Changes to a minibinder against a Pseudomonadota metallo-beta-lactamase domain-containing protein

Target sequence: MLLEEEGFRVRATPLDHRTPCLGFAIEEGMHINVWKNRLLAMGLQTGPWLKEMKRAVLAGRPDDEPVLAWWKEHGVIHEREVMLGELKAQALQLVQGQKICYVTDVAFHEDNLRRVVELVRGADLLFIESVFLDADVGHAQEKKHLTARQAGTMARAAGARVVIPFHFSPRYAGREAELRAELEAAFGGPVAS

Starting binder sequence: MKVKEYDLEDEDAKKYAKEIVENSDNRKLDLGSNNLEPYLAKKDGKRVLYIIEKEPMFEVELN

Structure prediction before any mutation:
């Protein structure tokens, strides 16, 4: 765990390349959206109290915990007590966090495969290099990069939901569709651009 | 999530990437690496993640 900031964490793993490189994962914890129209329908307005209320929800505080909603309107302070559970039921959307991973500068071998799979496991979005076609696997090995087939194999093993390939070798200018098709065949899931 | 790729050989895209890096409102996620720096930003009221390396830059609209 390299960094944790405001519900986002950044993890990294060393990957074997010509010089050690980093693959990384950006992982978001659960976050809370507030439906303003529903808050208004409860007789409440947005205000500074929302930040502390969101913290209470994320901390798992009980549904019967009172929350002091307050806001200022035309110089008048309005206050209203409401139960946390009422807010959760009527005005909040609890959203599971997202996982986005970025993998490049990586040779295809057992240690790197293990590291990539552990880092990327279950990612919603994986950016992964797809430098060569597998027909050129010897060149890929020499340059310590992946073929599109190998990238798709890693993405599948990690259980990524969507893969975005990049870093295509210039030798394939005008043939990028072949790289995407090879990746897709190995991955077996959606490949986006 | 919506994803957009910018080709940083394009001068308009380079300018945009520089603006992202220099905007003090954007939150840099510092890995201690000198090659890749992600930035959390807001664009049109939505949370956006920019992933900037020399080439390419990805813009990821978060849920």
């Amino acid at each position: 765990m390299l960094l944790e900031e405001e519900g986002f964490r950044v993890r990294a793993t060393p990957l074997d390349h010509r010089t050690p490189c980093l693959g990384f994962a950006i992982e978001e914890g659960m976050h809370i959206n507030v439906w303003k129209n529903r808050l208004l329908a409860m007789g409440l307005q947005t205000g500074p109290w929302l930040k502390e209320m969101k913290r209470a929800v994320l901390a798992g505080r009980p549904d019967d915990e009172p929350v002091l909603a307050w806001w200022k309107e035309h110089g008048v302070i309005h206050e209203r007590e409401v139960m946390l559970g009422e807010l959760k039921a009527q005005a909040l959307q609890l959203v599971q966090g997202q996982k986005i991973c970025y993998v490049t500068d990586v040779a295809f071998h057992e240690d790197n495969l293990r590291r990539v799979v552990e880092l990327v496991r279950g990612a919603d979005l994986l950016f992964i290099e797809s430098v060569f076609l597998d027909a050129d696997v010897g060149h890929a090995q020499e340059k310590k990069h992946l073929t599109a087939r190998q990238a798709g194999t890693m993405a599948r093993a990690a259980g990524a939901r969507v893969v975005i390939p990049f870093h295509f070798s210039p030798r394939y200018a005008g043939r990028e569709a072949e790289l995407r098709a090879e990746l897709e065949a190995a991955f077996g899931g959606p490949v986006a651009s | 999530m919506k994803v957009k790729e910018y080709d940083l050989e394009d001068e308009d895209a380079k300018k945009y990437a520089k603006e992202i890096v220099e905007n003090s409102d954007n939150r840099k996620l510092d890995l201690g690496s000198n090659n890749l720096e992600p930035y959390l930003a807001k664009k049109d009221g939505k949370r956006v993640l920019y992933i900037i390396e020399k080439e390419p830059m990805f813009e990821v609209e978060l849920n």

Nothing here was measured in a laboratory: all structures and all effects on binding are computed predictions.

1. The first variant combined L36I and P38L and was predicted to bind more tightly than the starting design. Ile36, in a binder loop, lay against the target's Phe24 and Tyr102 as leucine had, and Leu38, in the second strand, took over proline's contact with the target's Ile26. The binder's Val60 lost touch with the target's Leu125. Leucine generally suits a strand better than proline and may have fitted this nonpolar surface better, but neither change was tried alone. This variant became the current lead.

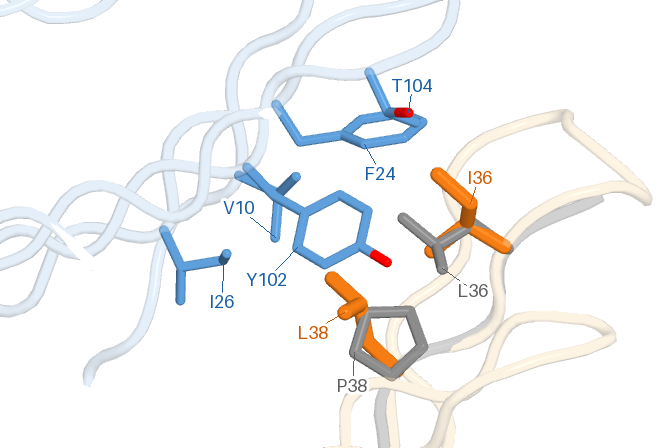
L36I and P38L near the target's Phe24, Ile26 and Tyr102, with old side chains in gray, new ones in orange and target residues in blue. Only one of the repeated predictions is pictured each time, with dashes for its possible hydrogen bonds; the text counts only contacts that most of the models share.

2. With E55K and L62Q, the binder was predicted to bind far more weakly than the current lead. The binder's Glu55 had made no lasting contact, whereas Leu62, in the terminal loop, had rested on the target's Phe8. The variant could not be placed reliably on the target, so its contacts were unknown. Putting a polar amide beside an aromatic ring may have been costly, though the charge reversal could also have contributed. Both changes were dropped.

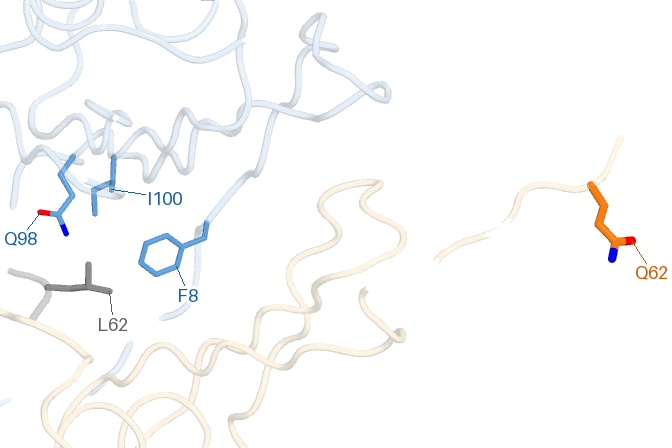
L62Q beside the target's Phe8, Gln98 and Ile100, with the variant laid onto the earlier design's pose.

3. L29I, on its own, was expected to help. In this binder loop, leucine had sat against the target's Val10, which isoleucine only grazed. Nearby, the binder's Arg27 gained close contact with the target's Glu6. Since the direct contact shrank, the benefit may have come from the branched side chain adjusting the loop's shape. The change joined the current lead.

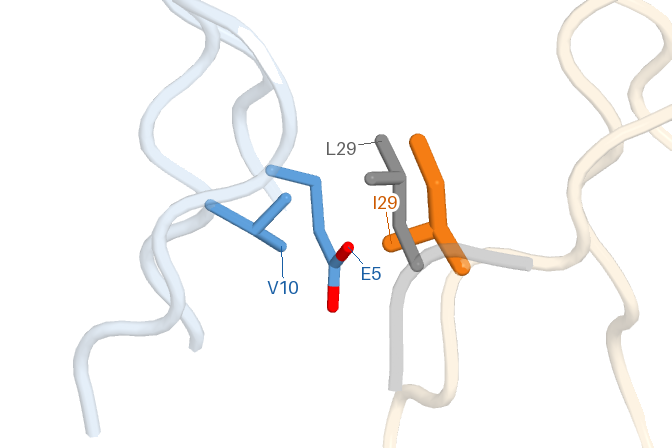
L29I with the target's Glu5 and Val10.

4. The single change E5K was expected to hurt. Position 5 lies in the binder's first strand, and neither glutamate nor lysine held a steady contact with the target there. The contacts did not explain the result, and the current lead kept its glutamate.

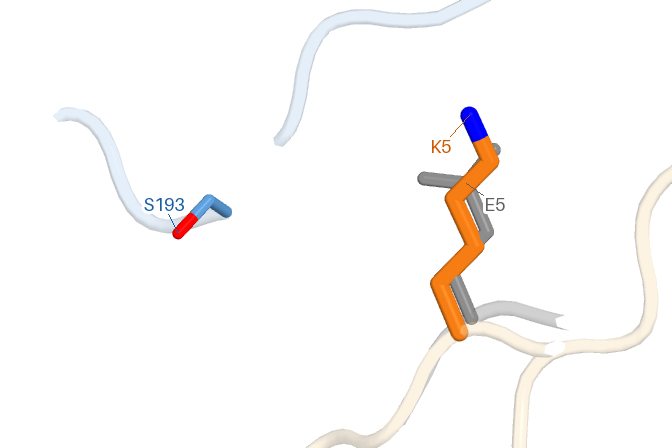
E5K with the target's Ser193.

5. Pairing S33E with L40P gave a variant predicted to bind much more weakly. The binder's loop residue Ser33 had only brushed the target's Leu22, while Leu40, in the second strand, had leaned on the target's Phe8. No dependable binding arrangement emerged. Proline lacks the backbone NH that strands use to pair, and glutamate may have brought a charge near a nonpolar side chain, so either could have been responsible. Neither was kept.

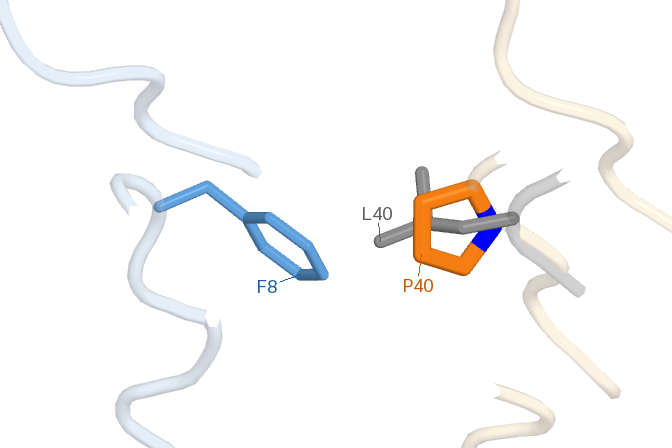
L40P and the target's Phe8.

6. L38A and F58A together were expected to hurt greatly. In the current lead, Leu38 covered the target's Phe24 and Ile26, and Phe58, in the fourth strand, nestled among the target's Tyr102, Phe127 and Phe166. With alanine at both positions, the binder's location became uncertain. A methyl group buries little surface, so the loss of nonpolar bulk was the likely cause, although each position's share was unknown. The larger residues stayed.

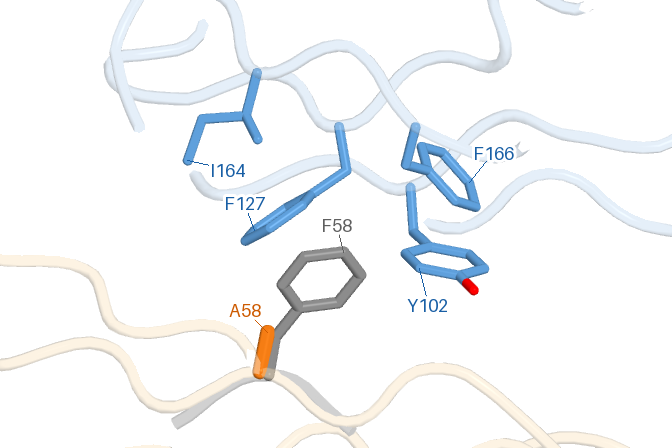
F58A among the target's Tyr102, Phe127, Ile164 and Phe166.

7. A variant carrying L49N and E53M was predicted to bind far more weakly. Leu49, in the binder's third strand, had touched the target's Ile26. The binder's loop residue Glu53 had formed a hydrogen bond with the target's Tyr102, while lying near the like charge of the target's Asp105. The variant had no trustworthy pose to inspect. Methionine removed that charge but is a poor hydrogen-bond partner, and asparagine is a poor match for isoleucine, so both changes may have cost something. The pair was set aside.

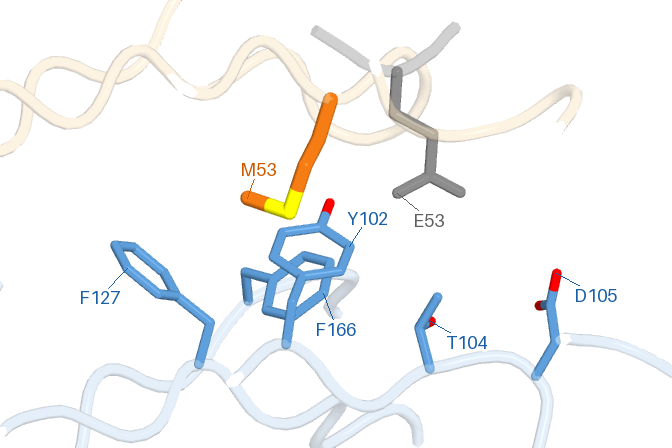
E53M near the target's Tyr102, Asp105 and Phe166, with the variant laid onto the earlier design's pose.

8. With A13G alone, the binder was predicted to bind more weakly. This position, in the binder's helix, made no steady target contact with either residue. Elsewhere, however, the binder's Arg27 lost both its close contact and its salt bridge with the target's Glu6. Glycine tends to loosen helices, which might have shifted the Arg27 loop indirectly. The current lead was unchanged.

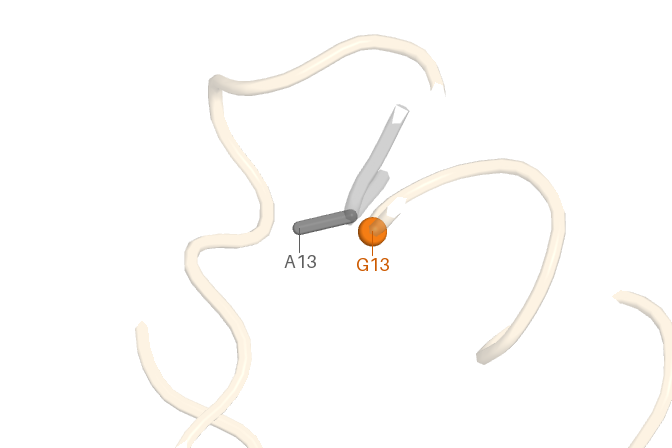
A13G, with no target residue close enough to be drawn.

9. The combination of R27L and V60L was expected to hurt. The binder's Arg27 had formed salt bridges with the target's Glu5 and Glu6, whereas leucine merely lay against Glu5. In the binder's fourth strand, Leu60 kept valine's contact with the target's Phe127 and also reached Ile100. The lost charge pairing plausibly outweighed this extra nonpolar contact, though the changes were not separated. Neither was carried forward.

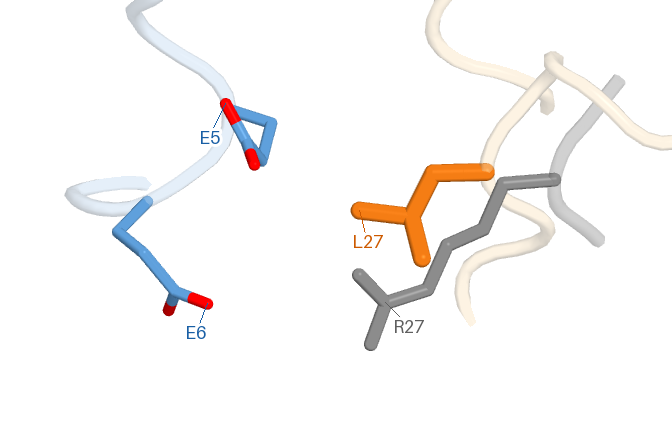
R27L beside the target's Glu5 and Glu6.

10. V3A with E53R was predicted to bind much more weakly. Val3, in the binder's first strand, had fitted against the target's Phe127 and Ile164, which alanine hardly reached. Arg53 met the target's Thr104 and formed a salt bridge with Asp105, but gave up the hydrogen bond to Tyr102. The binder's Arg27 also lost its hold on the target's Glu6. A new salt bridge apparently could not offset these losses, and the variant was discarded.

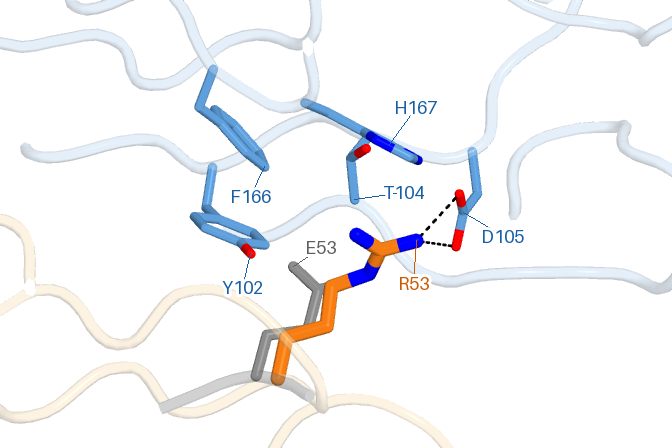
E53R with the target's Tyr102, Thr104 and Asp105.

11. Combining E5K and E53D produced a variant predicted to bind far more tightly. The binder's Lys5 only skimmed the target's Phe166. Asp53 kept the hydrogen bond to the target's Tyr102, settled against that residue, and no longer showed glutamate's close approach to the target's Asp105. Variant 4 had carried E5K alone on the same lead and was expected to hurt, which pointed to E53D as the source of the gain. The shorter acid probably preserved the useful bond while easing repulsion. Both changes entered the current lead.

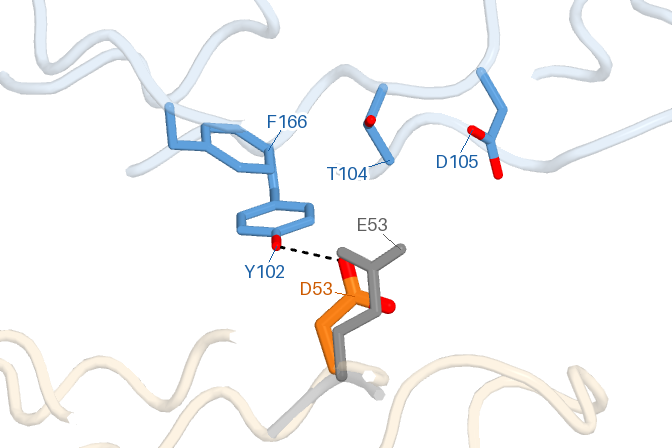
E53D with the target's Tyr102, Thr104, Asp105 and Phe166.

12. A13G and N35V, made together, were expected to help. The binder's Gly13 made no steady contact, but Val35 rested on the target's Phe24, where the loop's asparagine had found no lasting partner. The binder's Ile29 also gained contact with the target's Glu5, and Leu31 with Val10. In exchange, the binder's Met1, Leu38 and Leu49 lost contact with the target's Ile100, Phe24 and Ile26, respectively. Given the result for A13G in variant 8, valine's nonpolar fit against the ring was the likelier benefit, though it was never tried alone. This variant became the current lead.

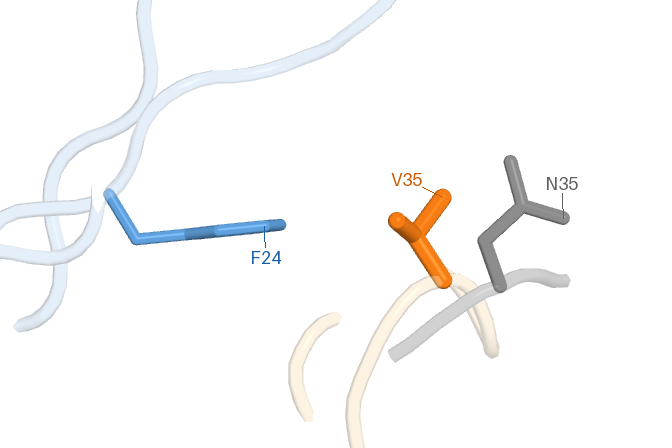
N35V beside the target's Phe24.

13. The variant with I29K and L40P was predicted to bind far more weakly. The binder's Ile29 had lain against the target's Glu5, but lysine found no steady partner despite its opposite charge. The binder's Arg27 lost its salt bridge to that glutamate and its close contact with the target's Glu6. Pro40 still touched the target's Phe8, and the binder's Val60 regained the target's Leu125. A disturbed loop, a strand strained by proline, or both could explain the result. Neither change was kept.

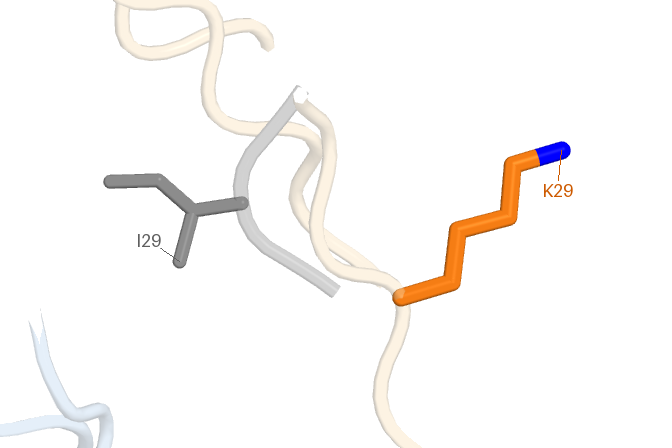
I29K, with the old binder laid onto the new pose and no target residue close enough to be drawn.

14. Together, D30E and L31R were expected to hurt considerably. The binder's Asp30 had brushed the target's Leu3 and Glu5, while Glu30 brushed Leu22 and Phe24 instead. The binder's Leu31 had covered the target's Val10 and Phe24; arginine left Val10, lay along Leu22, Phe24 and Thr104, and formed a salt bridge with Asp105. The binder's Arg27, Ile29 and Val35 lost contact with the target's Glu6, Glu5 and Phe24, respectively, although Arg27 and Ile29 found new partners. The loop seemed to have been pulled from a better-fitting position, and the current lead stood.

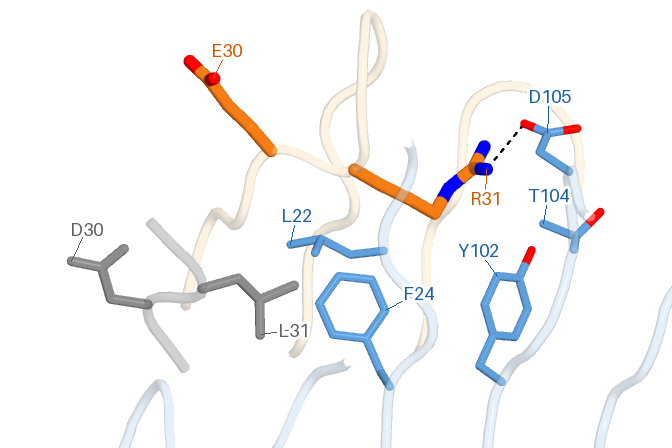
L31R and D30E near the target's Leu22, Phe24 and Asp105, with the old binder laid onto the new pose.

15. With N26K and D30E, the binder was predicted to bind more weakly. Its loop position 26 had no steady target contact before or after, and Glu30 lost aspartate's light touch on the target's Leu3 and Glu5. The binder's Arg27, Ile29 and Val35 lost the same contacts as in variant 14. That shared pattern suggested that Asp30 helped shape the loop, although D30E was never isolated. Both changes were left out.

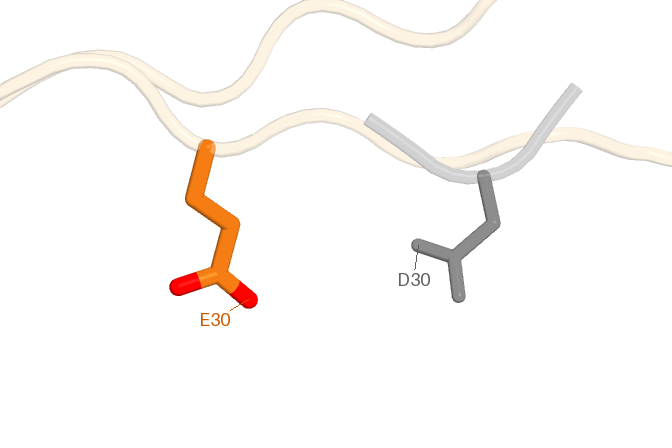
D30E, with the old binder laid onto the new pose and no target residue close enough to be drawn.

The best design overall was variant 12, carrying E5K, A13G, L29I, N35V, L36I, P38L and E53D. Its interface was modelled with confidence, and it was predicted to bind far more tightly than the starting design.

Final binder sequence: MKVKKYDLEDEDGKKYAKEIVENSDNRKIDLGSNVIELYLAKKDGKRVLYIIDKEPMFEVELN

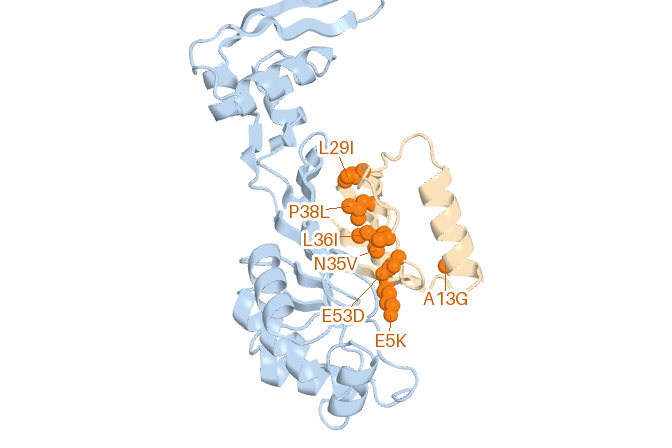
The whole final complex, with the target in pale blue, the binder in pale orange and the side chains that differ from the start as orange spheres.

Against this target, the predictions favored covering its nonpolar strand surface with nonpolar side chains. The binder's Val3, Ile51, Phe58 and Val60 served the patch around the target's Tyr102, Phe127, Ile164 and Phe166. The binder's Leu31, Val35 and Ile36 gathered around the target's Phe24, with Leu38 on the target's Ile26, and Leu40 and Leu62 on its Phe8.

Among polar groups, the predictions favored a short acid at binder position 53 to bond with the target's Tyr102, and arginine at 27 to pair with its Glu5 and Glu6, in a loop retaining Ile29 and Asp30. The binder's Arg47 also paired with the target's Glu28, and the backbone of Asn63 bonded to the target's His31 and Gln98, though neither position was varied.

The predictions disfavored variants that shrank the nonpolar anchors to alanine, made them polar, put proline at strand position 40, or reached for the target's Asp105 with arginine while giving up existing contacts. Those changes all came in pairs, so the cost of each alone remained uncertain.